# Refining a minibinder against a phospholipid methyltransferase

The surface this binder covers is largely hydrophobic. It spans a leucine-rich helical stretch near the target's N-terminus, the loop that follows, and a region near the C-terminus where strands flank a proline-rich loop. The target is a phospholipid methyltransferase from Thermoflavimicrobium daqui, possibly a single domain of it. No assay lies behind this account: all structures and outcomes are computed.

Target sequence: MQNVGLFSQEGLIILVNSLKQRLIFLSRFLYSPKTIGSITPSSKHLVHALMNPIPWHNLKSIVELGSGTGIVTHEILQRAPSDCHVVLFEQDQALRQYLHHRYPHISLFSDAQYLTQKLKQLQLKQVDCIVSCLPLTNFHPSLRADILNEIQNALTPNGLYIQYQYSLHLKKWLEVRFSSVNIRFIPLNIPPSFIFICKNFIQ

Starting binder: DDDDDDDDDDDRRERRFRALIREVIKVLARAENKDQADEVIRLLVEVMREAGFSSRFVRITEMALRSYAYSLLTGNKLDIDDDD

Predicted complex (target, then binder):
């Protein structure tokens, strides 16, 4: 079925006008719009989307990169088996001090570039799962590659890597490093976002 | 209590923003080319700016929705999790 030029132009106008009326409706309810604009990207929708793919029952080890204020960290600790090794990385010193106060017995490091080195210090050669909220698309490409290589090397065979992002820019970067990359769009997160679910090679 | 009213207002604003995003996604799913998708996203950006959303939040929302729309147009269907 072919759209003619008339239909495509008029169809676009109809779509835009319908959206415009609904957007005008929205604008009347936004008294303090700056409060929405300051909403962090760690909503319940994002947290559940990050947590649901993880095989918690048999999980023996998990690393979180970019723990921030510990919103995802809290959910990991609620779901991980009691004998699961949980390791956190957060580069900001003030946030690390906050995390250490909240979770004084959880291993906490700063720089994801040394991921495999720090795991070796813990006598963890590889881990089952890595969850990352690092803004990898904002990093210089050489740093991005280094961190992604560290992640790949730190995962067990068939290990799971879950990455949160606001765009699909990382797709090709991940596809060349992992055996599978499944992407899920989480539109009801504020703001809308993507989750990359990556499996390491078996061999 | 006034503090309770503030929390209710934030919840209400979030629900309305999510309802807007759901509507934008429905329209984007019907876009047949990049020009149509870009026009829908441009309108959303315009309205968000007029409503006073921060420039950073608008750019992030635009980037996510444009990425999604272009993926649909290129045949790379993504899983979508639009559950509340």
């Amino acid at each position: 079925m072919q759209n003619v030029g008339l239909f495509s132009q008029e169809g676009l106008i109809i779509l835009v006008n319908s959206l415009k009326q609904r957007l005008i409706f929205l604008s009347r309810f936004l008294y303090s719009p700056k409060t929405i604009g300051s909403i962090t990207p760690s909503s319940k929708h994002l947290v559940h989307a990050l947590m649901n793919p993880i095989p918690w029952h048999n999980l023996k080890s998990i690393v979180e990169l970019g723990s921030g204020t510990g919103i995802v960290t809290h959910e990991i600790l609620q779901r991980a088996p009691s004998d699961c090794h949980v390791v956190l990385f957060e580069q900001d010193q003030a946030l690390r001090q906050y995390l250490h106060h909240r979770y004084p017995h959880i291993s906490l490091f700063s720089d994801a570039q040394y991921l495999t080195q720090k795991l070796k210090q813990l006598q963890l050669k590889q881990v089952d799962c890595i969850v990352s909220c690092l803004p990898l698309t904002n990093f210089h490409p050489s740093l991005r590659a280094d961190i992604l290589n560290e992640i790949q090397n730190a995962l067990t065979p068939n290990g799971l890597y879950i990455q949160y992002q606001y765009s699909l820019h990382l797709k090709k970067w991940l596809e060349v490093r992992f055996s599978s990359v499944n992407i899920r769009f989480i539109p009801l997160n504020i703001p809308p976002s993507f989750i990359f679910i990556c499996k390491n090679f078996i061999q | 209590d006034d503090d309770d009213d503030d929390d209710d207002d934030d919840d209400r604003r979030e629900r309305r923003f999510r309802a807007l995003i759901r509507e934008v996604i429905k329209v984007l799913a019907r876009a047949e080319n990049k020009d149509q998708a870009d026009e829908v996203i441009r309108l959303l950006v315009e309205v968000m700016r007029e409503a006073g959303f921060s420039s950073r939040f608008v750019r992030i929302t635009e980037m996510a929705l444009r990425s999604y729309a272009y993926s649909l147009l290129t045949g790379n269907k993504l899983d979508i999790d639009d559950d509340d």

The binder has 84 residues, forming three helices and an acidic tail. Helices 1 and 2 meet the target's helical stretch around L19 and L23, and helix 1 also reaches its I190. Helix 3 lies against the target's Y166, P192 and F194, while the tail pairs with the strand holding I183 and F185.

Each mutant carries one mutation in the binder and is compared with the baseline, the best design up to that point.

## Helix 3 and the end of helix 2

L65W, in helix 3, is evaluated for its effect on binding, and the prediction is unfavorable. The leucine only grazes the target's F185, whereas tryptophan packs against F185, P187 and P192. Elsewhere, the binder's I21 gains the target's L188, but its E14 loses I190 and its R18 loses both packing and a hydrogen bond with H45. The bulky ring may win its contacts by disturbing how helix 1 sits.

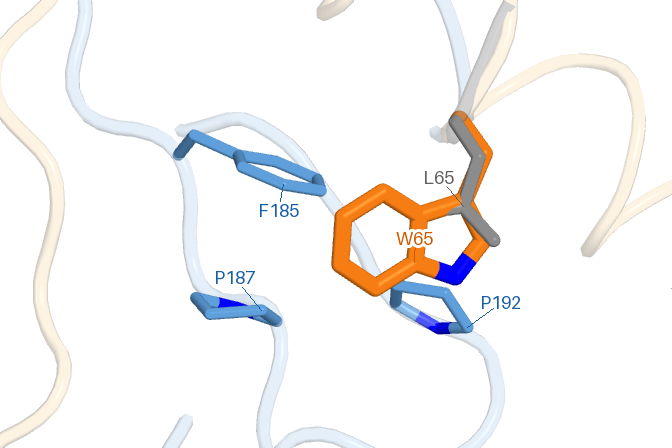
L65W near the target's F185, P187 and P192, with the old side chain in gray, the new one in orange and target residues in blue. Throughout, dashed lines are the polar contacts of just the one model drawn; the description keeps to bonds found in a majority of the models.

A51N, at the end of helix 2, is predicted to make the binder hold the target no differently. Alanine rests against the target's S27, while asparagine only brushes S27 and L30. The binder's F53 and F57 pick up the target's I39, and F57 loses G37, an exchange that appears to balance out.

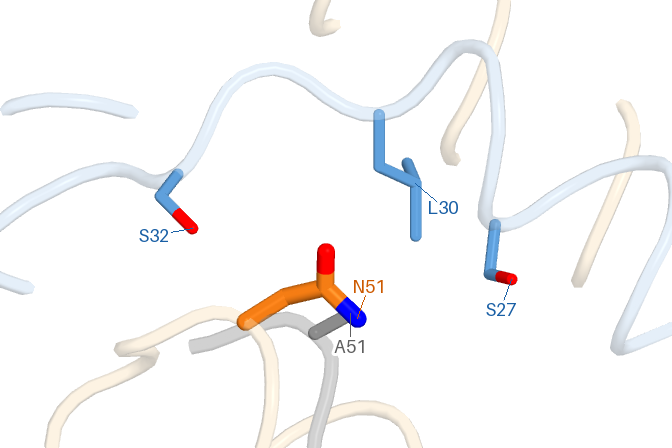
A51N with the target's S27, L30 and S32.

In terms of predicted binding, A51F is neither a gain nor a loss. Phenylalanine keeps the contact with the target's S27 and adds Y31. The binder's R13 and F17 gain loop contacts too, but its F53 and F57 lose others, and its R18 comes near the target's like-charged K44. There seems to be room for a ring here, with no net reward.

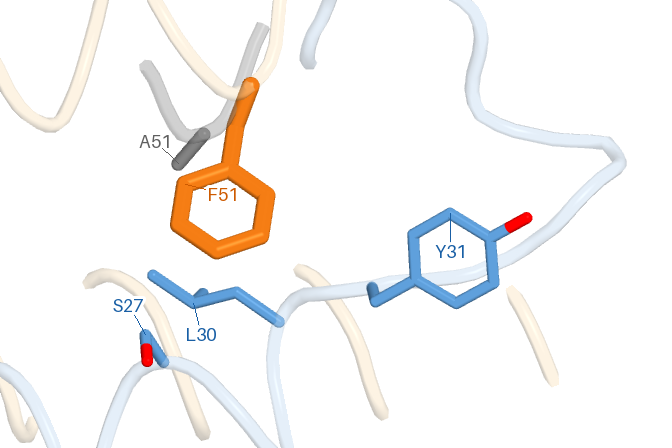
A51F with the target's S27, L30 and Y31.

## The tail and helix 1

When D83P is introduced in the tail, the modelled complex is about as tight as before. Aspartate skims the target's H45 and L188, and proline settles against L188, a reasonable partner for its nonpolar ring. Meanwhile the binder's R18 loses its hydrogen bond to the target's H45, and its F53 loses I36. The mutation is not kept.

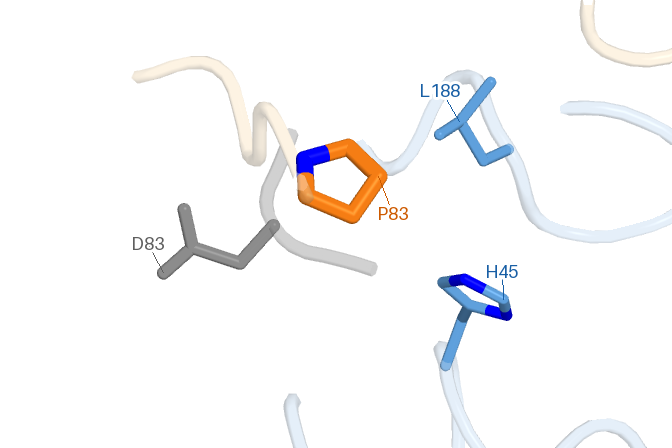
D83P with the target's H45 and L188.

When R16D is introduced into helix 1 of the baseline, predicted binding is essentially unchanged. The long arginine lies against the target's F29, and the short aspartate finds no lasting partner. Removing that contact and reversing the charge make little difference, which suggests that position 16 bears little load.

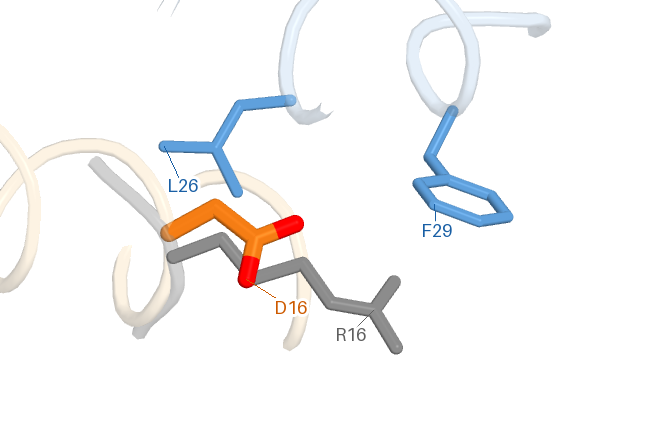
R16D with the target's L26 and F29.

The modelled interaction of the I21L mutant loses strength against the baseline. This helix 1 isoleucine packs against the target's P187 and P192, but leucine keeps only P192. The two residues are the same size and similarly hydrophobic, so shape is the likely cause. Isoleucine branches closer to the backbone, which may suit the space beside these prolines.

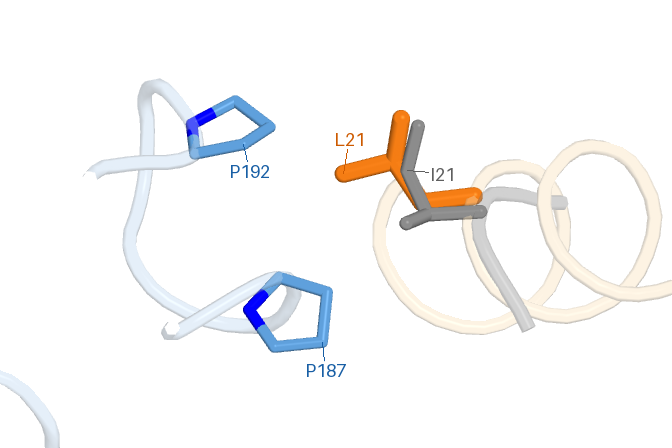
I21L with the target's P187 and P192.

K26Q, also in helix 1, receives a neutral prediction for binding. Neither lysine nor glutamine makes a lasting contact with the target, so the lost charge probably has little bearing on the interface.

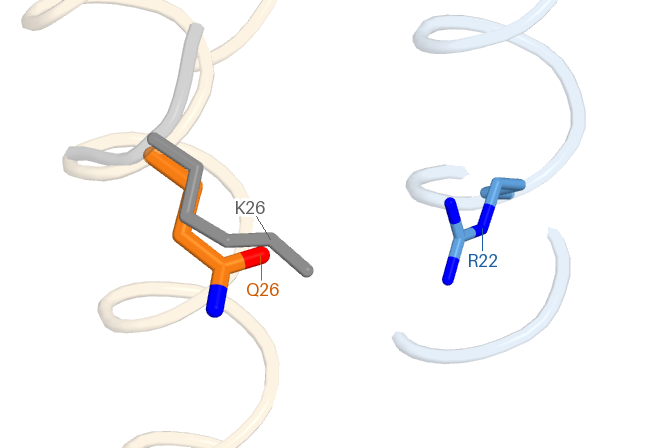
K26Q with the target's R22.

R16E is expected to leave the binder gripping the target about as well as before. Glutamate trades arginine's packing against the target's F29 for a salt bridge with the target's R22, which the shorter aspartate did not make. The target's F7 gains contacts with the binder, while its L12, K20 and L26 lose some. An exposed salt bridge often yields little, since both charges are already well served by water.

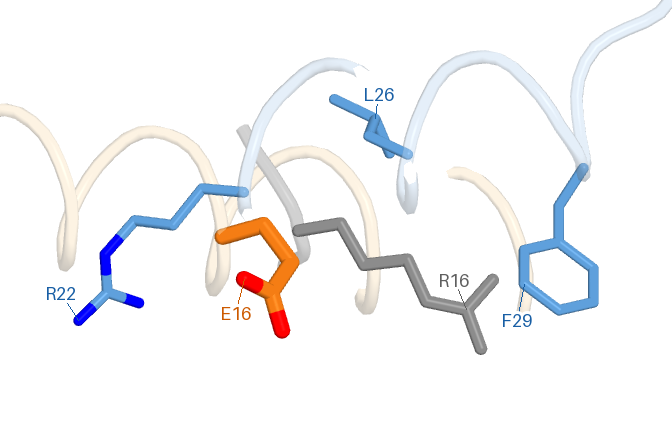
R16E with the target's R22, L26 and F29.

## The contact faces of helices 3 and 1

For predicted binding, A64L in helix 3 is a large step backward from the baseline. Alanine sits against the target's P192, and its backbone forms a hydrogen bond with that of the target's Y166. With leucine, no reliable bound arrangement emerges, so there are no new contacts to interpret. A plausible reading is that the backbones lie too close to admit a branched side chain.

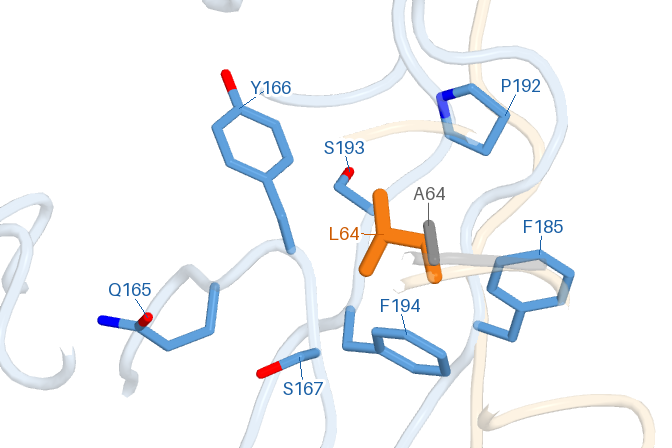
A64L laid onto the earlier design's pose, with target residues including Y166, F185, P192 and F194.

When V24P is introduced in helix 1, the computed complex is much weaker. Valine only brushes the target's L19, and proline packs against its L23. However, the binder's I21 loses the target's P187, and its distant L78 loses L168 and F194. Proline lacks the amide hydrogen that a helix needs, so a distorted helix could explain damage this widespread.

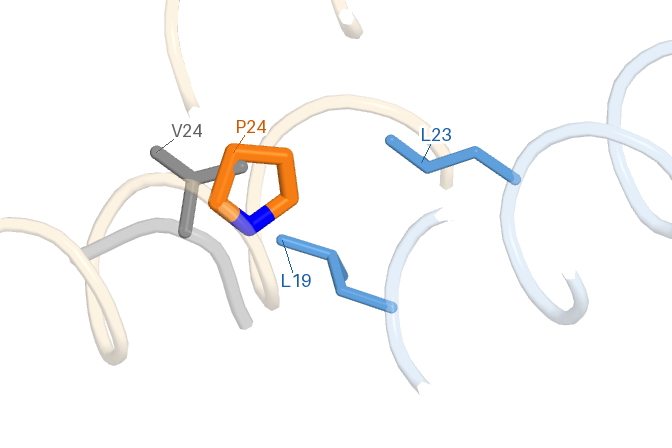
V24P with the target's L19 and L23.

With R13Y in helix 1, predicted binding stays essentially at the baseline level. Arginine makes glancing contacts along the target from F29 to I36. Tyrosine packs more definitely against the target's F29 and S32, and the binder's V47 gains S27. The contacts do not explain why this added packing brings no benefit.

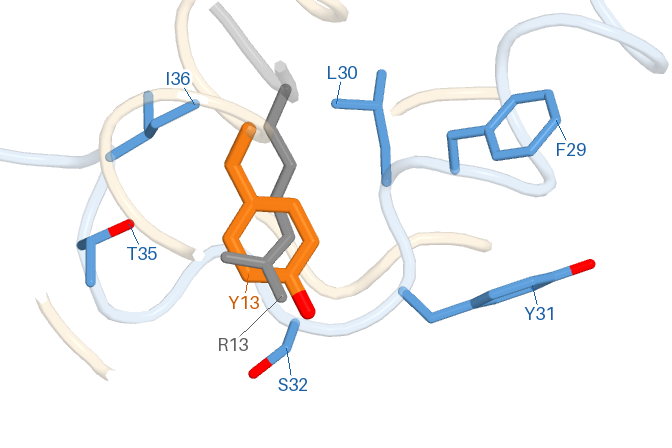
R13Y with the target's F29, L30, Y31, S32, T35 and I36.

The modelled interaction of the A64D mutant loses a great deal of strength. As with leucine, no dependable pose is found to replace alanine's fit against the target's Y166 and P192. Aspartate is larger than alanine and would also bring a charge into mostly nonpolar surroundings, so crowding and the cost of shedding water may both contribute.

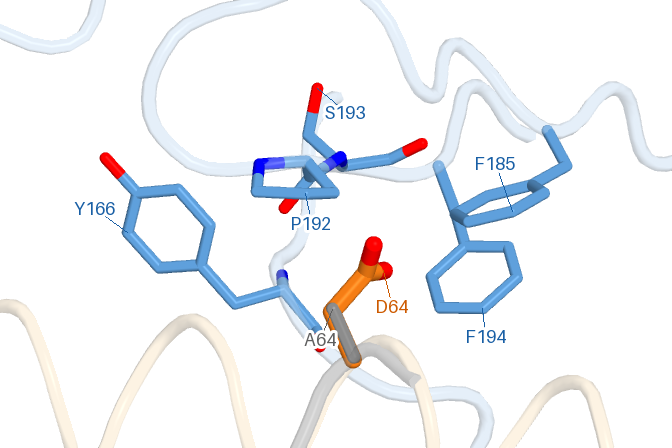
A64D laid onto the earlier design's pose, with the target's Y166, F185, P192, S193 and F194.

A64M is evaluated at the same position, and the predicted effect on binding is unfavorable. Methionine packs against the target's Y166, P192, S193 and F194, but the backbone hydrogen bond to Y166 disappears. The binder's M63 loses the target's Y166 and S167, and its L78 loses L168. Flexibility may let methionine fit where leucine and aspartate fare far worse, though it still seems to push its neighbors off the target.

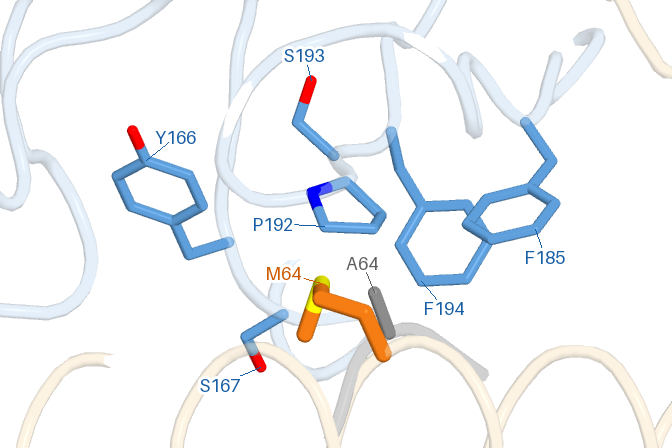
A64M with target residues including Y166, S167, P192 and F194.

## Helices 1 and 2 along the target's helix and adjoining loop

L20M, in helix 1, is predicted to make the binder hold the target better. Leucine packs against the target's L23 and L26, and methionine keeps both while reaching S27. The binder's R30 and L44 gain the target's L15 and L23 respectively, and its R13 forms a hydrogen bond to the backbone of the target's Y31. A longer, pliable hydrophobic chain may let the helices settle together more closely.

The hydrogen bond from the binder's R18 to the target's H45 is lost here too, so that bond alone is unlikely to explain the L65W result. L20M is carried forward as the new baseline.

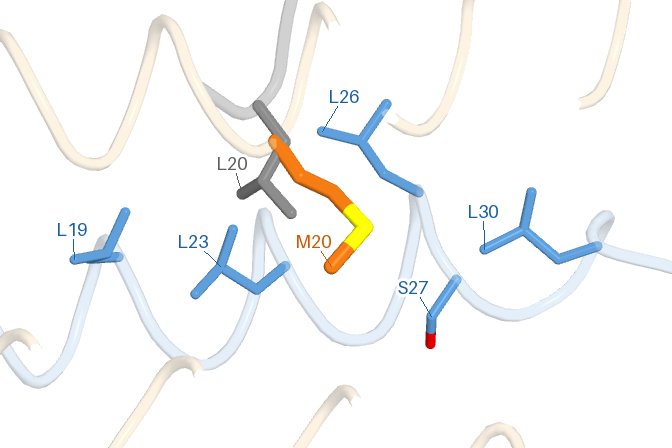
L20M with the target's L19, L23, L26, S27 and L30.

In terms of predicted binding, L43M in helix 2 is level with this baseline. Methionine retains leucine's contacts with the target's L19, K20 and L23 and adds V16, while the binder's E46 forms a salt bridge with the target's K20. In return, the binder's E23, R30 and L78 each give up some packing. The value of swapping leucine for methionine evidently depends on the site, and L43 stays.

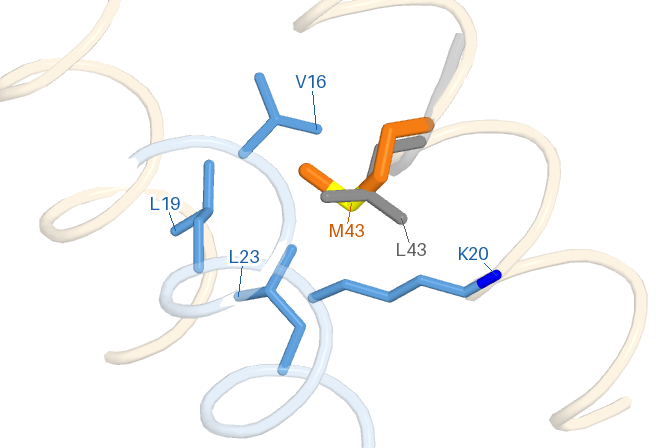
L43M with the target's V16, L19, K20 and L23.

When A51N is introduced alongside L20M, the modelled complex is no different in strength. Alanine now only grazes the target's S27 and P33, and asparagine forms a hydrogen bond to S27. The binder's R18 regains its bond to the target's H45, and its F53 and F57 reach I39, but its R13 lets go of Y31 and I36. These shifts appear to cancel.

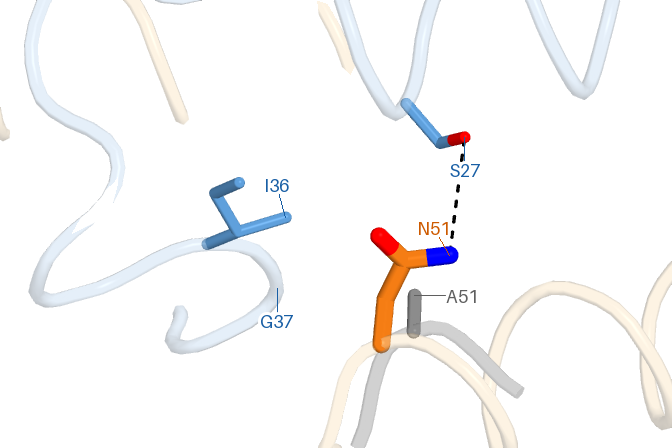
A51N with the target's S27, I36 and G37.

When E14K is introduced into helix 1 of the baseline, predicted binding is improved. Glutamate packs only against the target's I190. Lysine keeps that contact, packs against the target's T40 and S42, and forms a hydrogen bond to T40. The binder's D10 also bonds to T40, and its R13 and F17 gain I39 as R13 leaves Y31 and I36.

Lysine's long hydrocarbon stem and donor tip seem well matched to a loop that mixes nonpolar groups with oxygen acceptors. E14K joins L20M in the baseline.

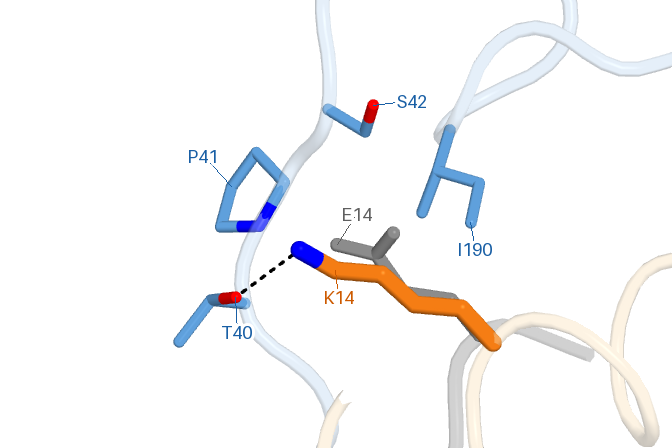
E14K with the target's T40, P41, S42 and I190.

On this background, the modelled interaction of the A51N mutant keeps the strength of the baseline. Alanine lightly touches the target's I36 and G37. Asparagine packs against S27 and I36, bonds to S27, and makes hydrogen bonds through its backbone to T35 and G37. Binder contacts with the target's F29 are reshuffled, and some with L30 are lost. The new bonds may simply replace bonds to water, and A51 stays.

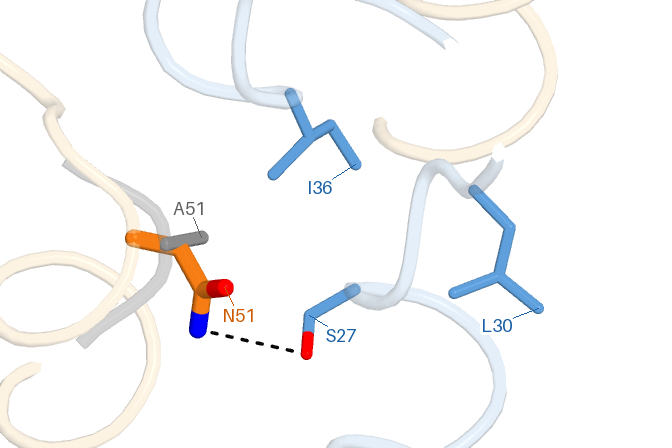
A51N with the target's S27, L30 and I36.

## The interface as a whole

The best design carries L20M and E14K. It is predicted to bind far better than the starting binder, and its interface is modelled with confidence.

Final binder: DDDDDDDDDDDRRKRRFRAMIREVIKVLARAENKDQADEVIRLLVEVMREAGFSSRFVRITEMALRSYAYSLLTGNKLDIDDDD

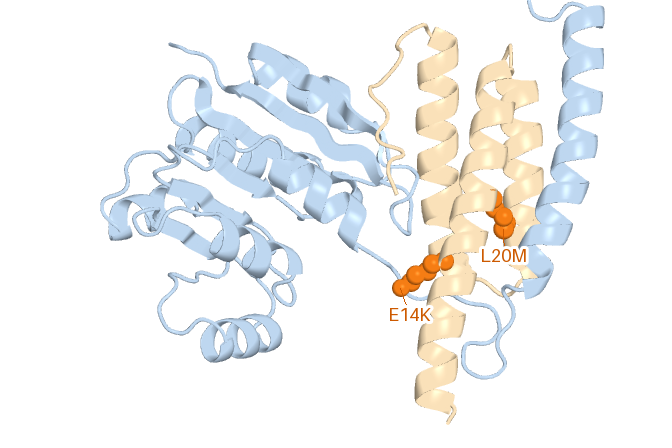
The whole final complex, with the target in pale blue, the binder in pale orange and the side chains that differ from the start as orange spheres.

Along the target's L19, L23 and L26, the predictions favor hydrophobic side chains on an unbroken helix. That means methionine over leucine at binder position 20, either one at 43, and no proline at 24. At the target's T40, S42 and I190, they favor lysine over glutamate at binder position 14, combining packing with hydrogen bonding.

Around the target's F185, P187 and P192, the predictions favor a precise fit: isoleucine at binder position 21, leucine over tryptophan at 65, and above all a small alanine at 64, where added bulk or charge is best avoided. The binder's F17, F57 and Y68 and the strand pairing of its D79 and D81 persist in the final model, though none is tested by mutation.

Binder positions 13, 16, 26, 51 and 83 tolerate the replacements tried, and extra contacts there bring no predicted gain. The predictions favor side chains that improve the local fit while leaving the binder's close approach to the target intact.